Nanobody variants against a helix-turn-helix protein

A glutamate in a loop is the only acidic residue at this site on the target, a helix-turn-helix protein. The rest of the site is mostly helical, with a cluster of hydrophobic side chains bordered by an arginine, a glutamine and an asparagine. The binder was a 125-residue nanobody, numbered sequentially along its chain and not by an antibody scheme. All structures and binding outcomes here came from computational prediction, and none was measured.

Target sequence: MGKFPERLRKLREERKMKRYILSQVCGLHSDAIRRYERGESEPDLASIIAIANFFEVSLDYLVGRADYR

Starting nanobody: EVQLVESGGGLVQPGGSLRLSCAASGFTRDNVVRAWFRQAPGKEREGVSGIITSDGSTYYADSVKGRFTISSDNAKNTVYLQMNSLRPEDTAVYYCARGPVLLGIRLSEEYYAYWGKGTLVTVSS

The two are predicted to dock like this:
């Protein structure tokens, strides 16, 4: 996932959101965002789409293929 | 640059009506929830109503059912809140918000990533 943990943390912190709240609003297990940010697991396709849709950013930005959102 | 801008707030007498608008610009997705929240002085911000823009499904807080109507004009990227039979307790700053459809229309703030700056509605004689 390359830059994904770093970009996820940045987007979440910009909105001052707790990790479990972001998991909740994205329909994920409560621990999911914590594990993603620590690099302990990777999201499946549905999960990364839910995250991208919440923040309204491109998948390319999230996974590190683009530097602009 | 993405933006939500509310308009239409003002002073109105009890029993009167007011229509709020929220224009969206810069967003690329069109299957979203658009919602209205309000915050009265000294109170927590509360959800008022929401709409799923793709199918027109709506949801209302119990306190406004039958008095308020949310609608959307997708060609203008604008949602409206028609407020009828206004009461002094409807006095608040009204905010529009935008979030994903995944979990349906939710009236809790955390489900919405984008917010306008608000428009003041005052209901007073």
């Amino acid at each position: 996932m390359g830059k994904f943990p770093e970009r996820l943390r940045k987007l979440r912190e910009e909105r001052k959101m707790k990790r479990y709240i972001l998991s909740q609003v994205c329909g994920l297990h409560s621990d999911a965002i914590r594990r993603y940010e620590r690099g302990e697991s990777e999201p499946d396709l549905a999960s990364i789409i839910a995250i991208a849709n919440f923040f309204e950013v491109s998948l390319d930005y999230l996974v590190g293929r683009a530097d602009y959102r | 640059e993405v933006q939500l801008v509310e308009s239409g707030g003002g002073l109105v007498q009890p029993g009167g009506s007011l229509r709020l608008s929220c224009a969206a610009s810069g967003f690329t997705r069109d299957n979203v929830v658009r919602a209205w929240f309000r915050q009265a002085p000294g109170k927590e911000r509360e959800g008022v109503s929401g709409i799923i823009t793709s199918d027109g499904s709506t949801y209302y807080a119990d306190s406004v059912k039958g008095r308020f109507t949310i609608s959307s004009d997708n060609a203008k990227n604008t949602v409206y809140l028609q407020m009828n039979s206004l009461r002094p307790e409807d006095t608040a700053v009204y905010y529009c918000a935008r979030g994903p459809v995944l979990l349906g229309i939710r009236l809790s703030e955390e489900y919405y990533a984008y917010w306008g700056k608000g428009t003041l509605v005052t209901v007073s004689s």

In the starting model, the nanobody's Arg29 in CDR1 and Arg98 in CDR3 formed salt bridges with that glutamate, target Glu56. Other CDR3 residues lay across the target from Ile21 to Gly27 and reached Arg15, Phe54 and Phe55. Each variant was made from the best design so far, called the reference, and compared with it. Every edit was in the nanobody.

1. Phe27Thr + Tyr111Ile. Phe27 in CDR1 only grazed target Glu56, while Tyr111 in CDR3 hydrogen-bonded to target Gln24 and packed against Val25. Predicted binding moved upward, and this variant became the reference. Thr27 made a hydrogen bond to Glu56, and Ile111 kept the Val25 contact without the bond to Gln24. Nanobody Val2 and Arg29 gained packing on Glu56, as did Pro100 on Val25, while Leu103 and Glu110 each lost a contact. A hydroxyl plausibly suited the carboxylate better than a phenyl ring had, but the two edits could not be credited separately.

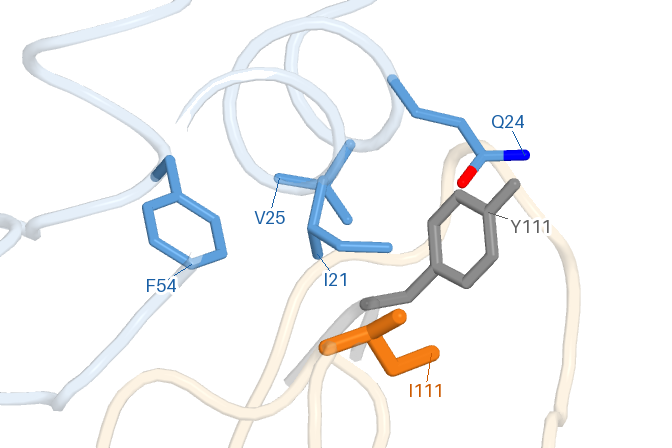
Tyr111Ile near target Ile21, Gln24, Val25 and Phe54, with the old side chain gray, the new one orange and target residues blue. The close-ups each come from a single predicted structure, whose polar contacts are dashed; the text goes by what most predictions agree on, which may be fewer bonds.

2. Ile111Tyr + Ala113Trp. Ile111 rested on target Val25. Ala113, also in CDR3, touched target Phe54 and hydrogen-bonded through its backbone to Arg15. Relative to the reference, the pair was predicted to strongly disfavor complex formation. The model could not place the nanobody with confidence, so no new contacts could be read. Tyrosine had already been accommodated at 111 in the starting design, which made tryptophan the likelier cause: an indole may not fit where the backbone runs so close to the target.

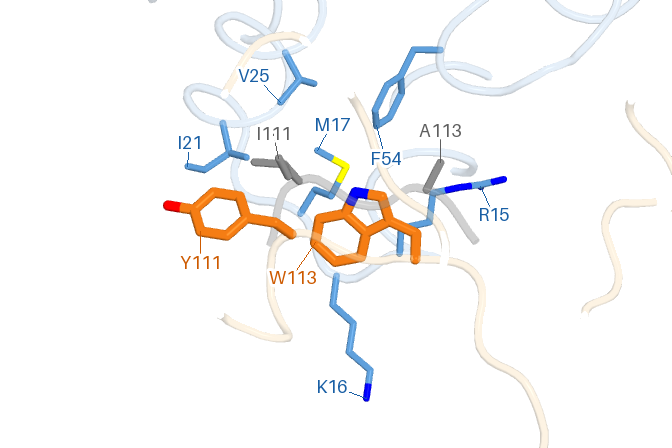
Ile111Tyr + Ala113Trp with target Arg15, Met17, Ile21, Val25 and Phe54.

3. Leu102Pro + Leu103Phe. In CDR3, Leu102 skimmed the target from Gln24 to Gly27, and Leu103 packed on Gln24 and Val25. The variant was expected to bind far less tightly than the reference. Neither new residue held a stable contact. Nanobody Pro100 and Ile111 also came off Val25, and Arg29 stopped packing on target Asn53. Losses this widespread suggested a disturbed loop, whether from proline's restricted backbone, phenylalanine's bulk or both.

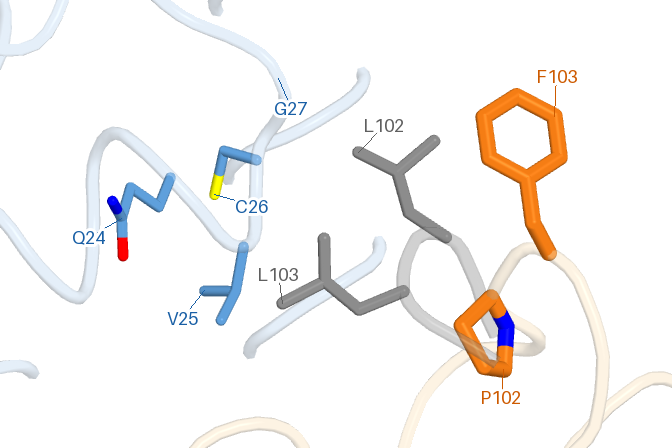
Leu102Pro + Leu103Phe with target Gln24, Val25, Cys26 and Gly27.

4. Leu102Tyr. This edit changed only the leucine that lightly brushed target Gln24 to Gly27. Modelled affinity fell sharply relative to the reference. Tyr102 packed on Gly27, but nanobody Pro100 lost its contact with Val25. The ring may have been accommodated by easing the neighboring loop away from the hydrophobic surface. A residue with little direct contact could evidently still matter.

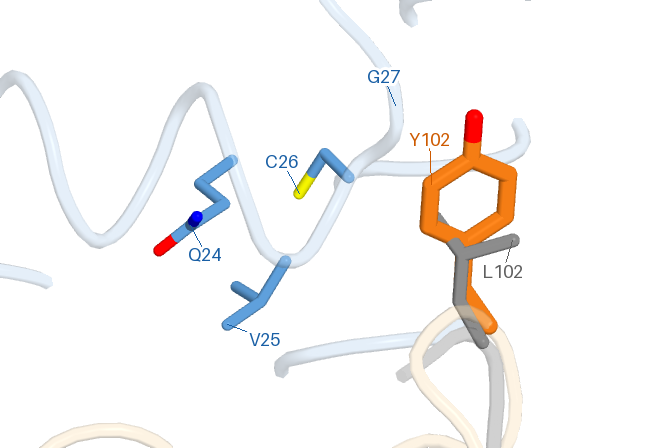
Leu102Tyr with target Gln24, Val25, Cys26 and Gly27.

5. Arg34Met + Tyr114Phe. Arg34 in CDR1 had no lasting contact with the target. Tyr114 in CDR3 packed on target Arg15 and Phe55, and hydrogen-bonded to Arg15 and the Phe55 backbone. The direction of predicted binding was upward, and both edits were carried into the new reference. Met34 made no steady contact either, while Phe114 packed on Phe55 and Glu56 without the hydrogen bonds. Those bonds were apparently dispensable, perhaps because they barely repaid the cost of taking a hydroxyl out of water. An indirect benefit from Met34 could not be excluded.

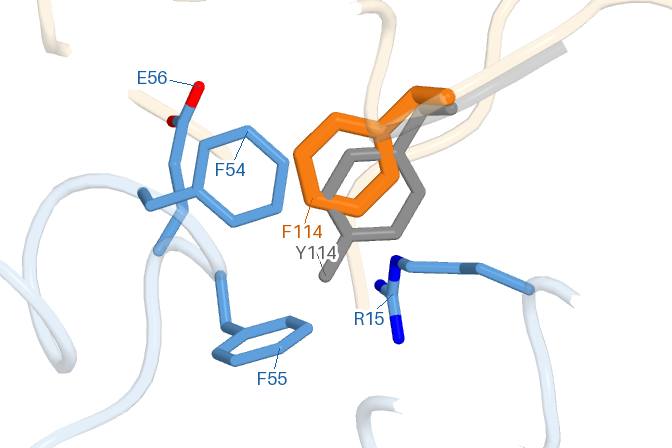
Tyr114Phe with target Arg15, Phe54, Phe55 and Glu56.

6. Pro100Val. Pro100 in CDR3 lay against both target Val25 and Phe54. In the model, the edit favored complex formation relative to the reference, and the variant took its place. Val100 touched the same two residues, so the contacts alone did not explain the gain. Its branched side chain may have filled the hydrophobic space more snugly, or removing the proline ring may have let the backbone settle.

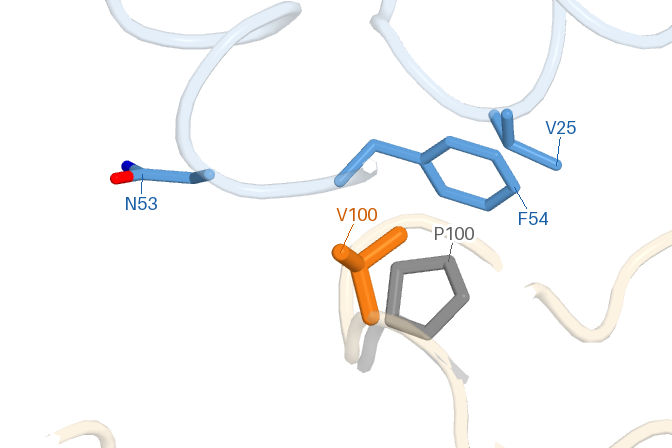
Pro100Val with target Val25, Asn53 and Phe54.

7. Tyr112Lys. Tyr112 in CDR3 made only glancing contact with target Phe54. The variant was predicted to bind much less tightly than the reference. No reliable bound arrangement emerged, a result out of proportion to the small contact at stake. The aromatic ring may have supported the shape of CDR3, or a positive charge may have been unwelcome near target Arg15 and its hydrophobic neighbors.

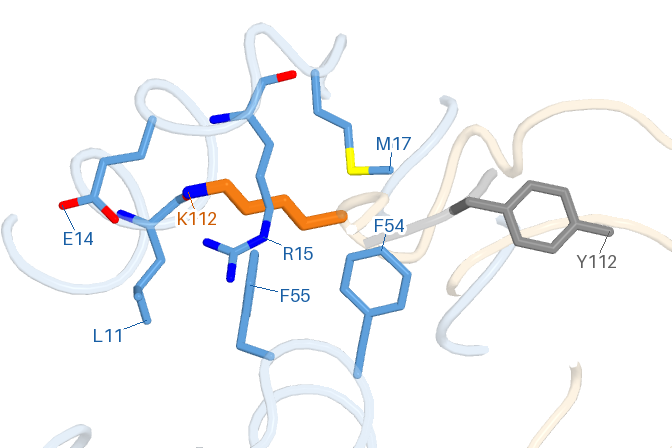
Tyr112Lys laid onto the reference pose, with target Leu11, Glu14, Arg15, Met17, Phe54 and Phe55.

8. Leu103Ala. Leu103 packed against target Gln24 and Val25. For this variant, computed affinity fell relative to the reference. Ala103 still touched Val25 but no longer reached Gln24. Because the edit came alone, it suggested that the length of the leucine was useful for covering this part of the target helix.

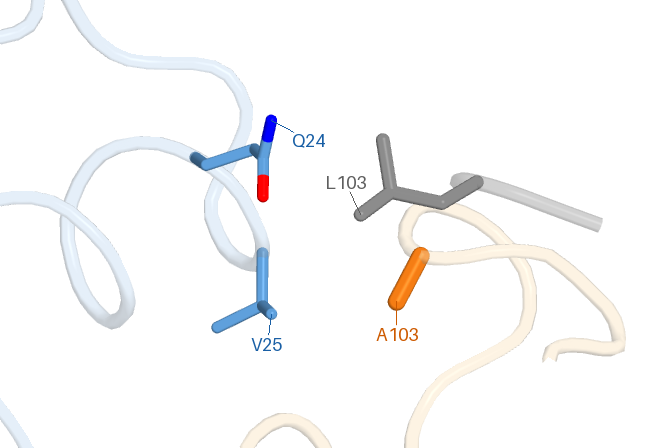
Leu103Ala with target Gln24 and Val25.

9. Arg98Glu + Ile111Gly. Arg98 formed a salt bridge with target Glu56, and Ile111 covered Val25. Predicted binding went steeply downward. The complex was too uncertain to assign contacts. Either edit could have been responsible: glutamate would put a negative charge opposite Glu56, and glycine would remove a hydrophobic side chain while loosening the loop.

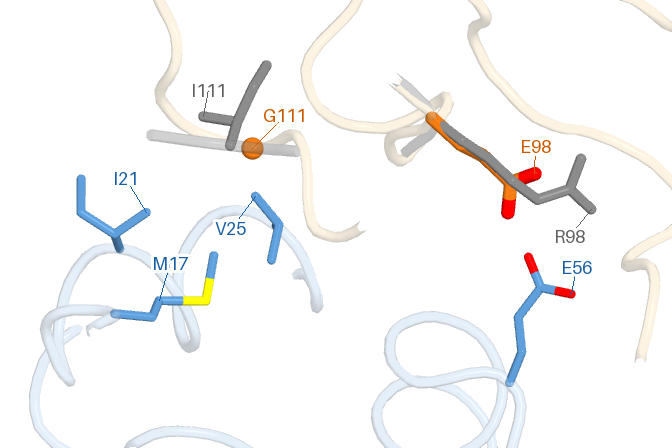
Arg98Glu + Ile111Gly laid onto the reference pose, with target Met17, Ile21, Val25 and Glu56.

10. Ala113Tyr. Ala113 sat on target Phe54, with its backbone bonded to Arg15. Relative to the reference, the edit was computed to disfavor complex formation heavily. Tyr113 packed on Arg15, Met17 and Ile21, but the nanobody shifted and the residue's original contacts disappeared. Nanobody Arg29 traded its earlier hold on Asn53 for a hydrogen bond to that residue's backbone, and Leu102 replaced Leu103 on Gln24. Together with variant 2, this suggested that position 113 had too little room for an aromatic ring.

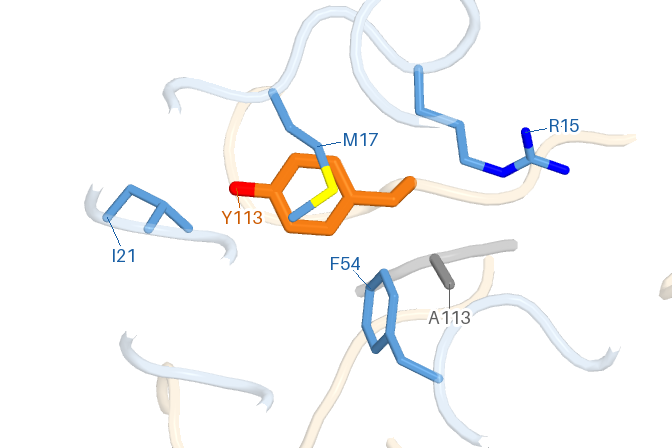
Ala113Tyr with target Arg15, Met17, Ile21 and Phe54.

11. Leu103Gly + Ile111Leu. Both original residues packed on target Val25, and Leu103 also touched Gln24. The prediction was for far weaker binding than the reference showed. Gly103 had no steady contact, while Leu111 stayed on Val25. Nanobody Val100 lost Val25, and new packing by Glu110 on Val25 and Phe114 on Arg15 did not compensate. The result fitted the cost of shortening Leu103 in variant 8, although the altered branching at 111 may have contributed.

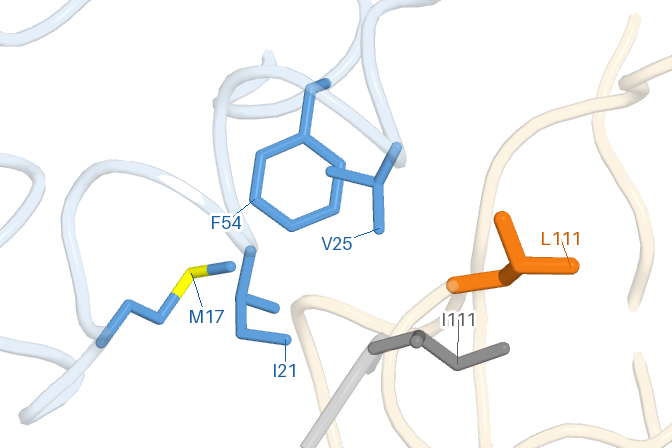
Ile111Leu with target Met17, Ile21, Val25 and Phe54.

12. Val100Ile + Glu110Asp. Val100 contacted target Val25 and Phe54, and Glu110 in CDR3 packed on Ile21. Modelled affinity dropped below that of the reference. Ile100 kept both contacts and added Asn53, and Asp110 remained on Ile21. The contacts offered no clear explanation, though crowding at 100 and shorter reach at 110 were both possible.

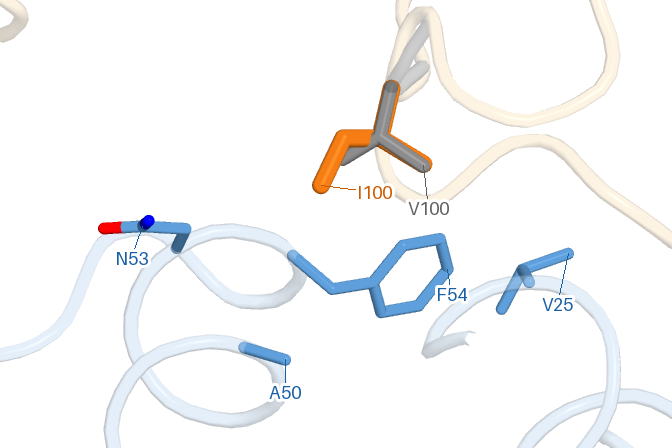
Val100Ile with target Val25, Ala50, Asn53 and Phe54.

13. Val100Ile. Here the valine between target Val25 and Phe54 was changed on its own. The predicted effect on binding was downward. Ile100 packed on Phe54 but not Val25, so this edit could lower the prediction without Glu110Asp. Since isoleucine fared worse both with and without the Val25 contact, its extra carbon probably fitted the space less well than valine did.

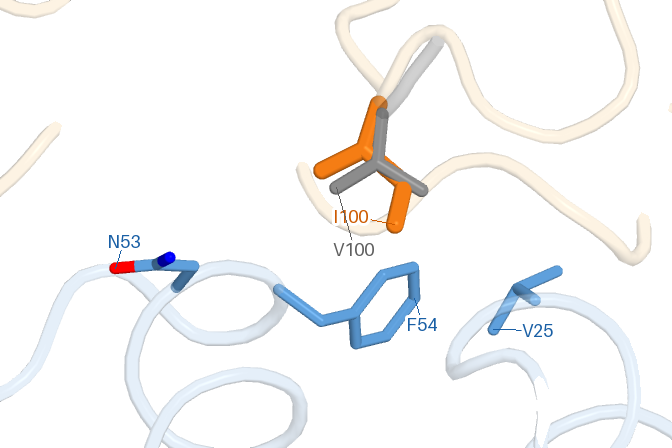
Val100Ile with target Val25, Asn53 and Phe54.

14. Thr27Ser + Arg98Lys. Both original residues engaged target Glu56, Thr27 by a hydrogen bond and Arg98 by a salt bridge. Relative to the reference, these conservative edits appeared in the model to disfavor complex formation. Ser27 and Lys98 preserved both interactions, leaving the decline unexplained by contacts. Threonine's methyl group may help orient its hydroxyl, and arginine can meet a carboxylate with two nitrogens, but neither effect was tested alone.

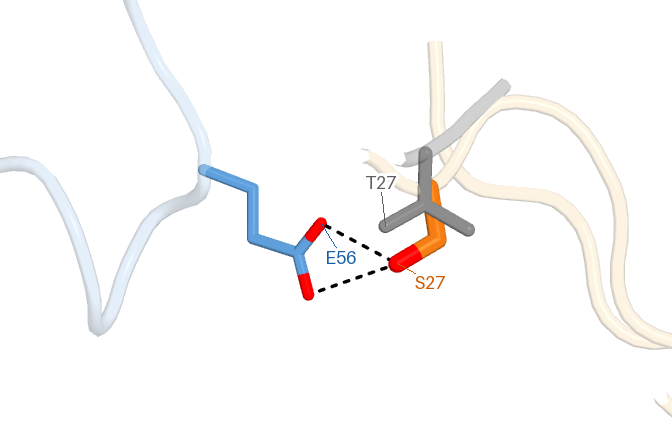
Thr27Ser with target Glu56.

15. Leu103Asn + Ile111Phe. Leu103 lay on target Gln24 and Val25, and Ile111 on Val25. The variant was expected to bind less tightly than the reference. Asn103 made no stable contact, while Phe111 packed on Val25. Nanobody Leu102 and Glu110 moved onto Val25 as Val100 left it, Leu102 also picked up Gly27, and Arg29 lost its packing on Glu56. A polar amide was probably a poor substitute for leucine here, though the larger ring at 111 could also have rearranged the loop.

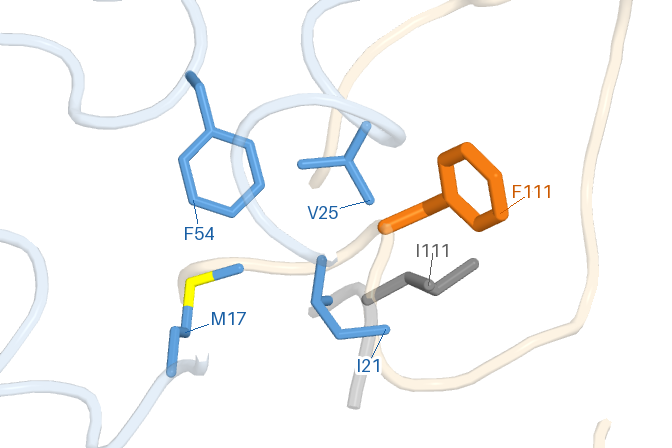
Ile111Phe with target Met17, Ile21, Val25 and Phe54.

16. Thr27Leu + Ile111Glu. Thr27 hydrogen-bonded to target Glu56, and Ile111 packed on Val25. Predicted affinity fell far below that of the reference. Leu27 scarcely reached Glu56, although neighboring Thr28 gained hydrogen bonds to it. Glu111 still touched Val25, placing a charge against a hydrophobic surface. That mismatch, the missing hydroxyl at 27 or both could have caused the decline.

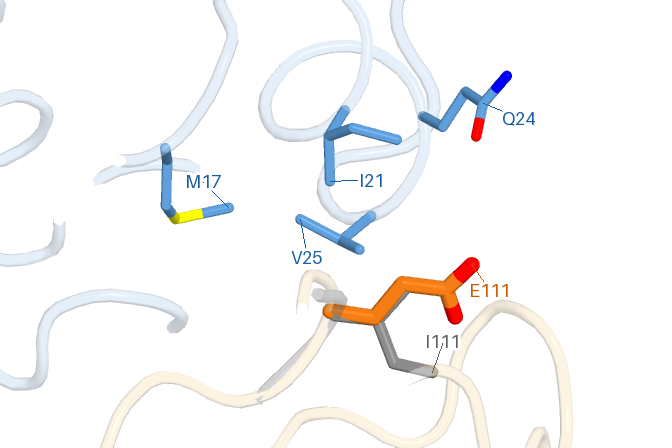
Ile111Glu with target Met17, Ile21, Gln24 and Val25.

The best design overall was variant 6, which carried Phe27Thr + Arg34Met + Pro100Val + Tyr111Ile + Tyr114Phe. It was predicted to bind far better than the starting nanobody, and its interface was modelled with confidence.

Final nanobody: EVQLVESGGGLVQPGGSLRLSCAASGTTRDNVVMAWFRQAPGKEREGVSGIITSDGSTYYADSVKGRFTISSDNAKNTVYLQMNSLRPEDTAVYYCARGVVLLGIRLSEEIYAFWGKGTLVTVSS

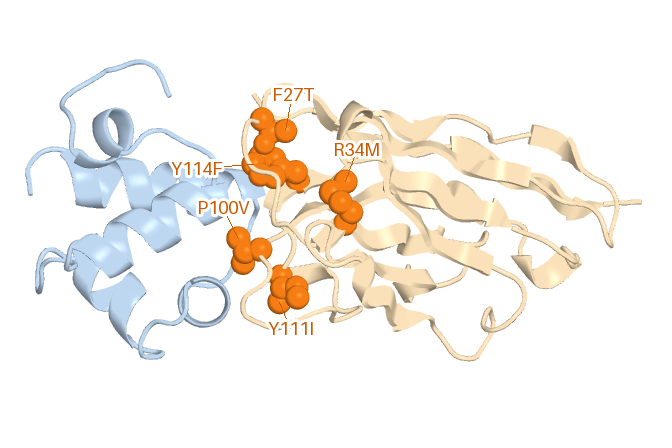
The final complex, with the target pale blue, the nanobody pale orange and the side chains that differ from the start as orange spheres.

Taken together, the predictions favored hydrogen-bond donors and positive charge around target Glu56, supplied by nanobody Thr27 and Arg98, with Arg29 alongside also bonding to Asn53. Over target Val25 and Phe54 they favored closely sized aliphatic side chains: valine at 100, leucine at 103 and isoleucine at 111, the last judged only in paired edits. They also favored a small residue at 113, whose backbone could reach target Arg15, and accepted phenylalanine at 114 against Phe55. Leu102 and Tyr112 were best retained despite their light contacts. The changes the predictions argued against were aromatic rings at 102 or 113, lysine at 112, isoleucine at 100 and shortening 103, and less certainly, acidic residues at 98 or 111.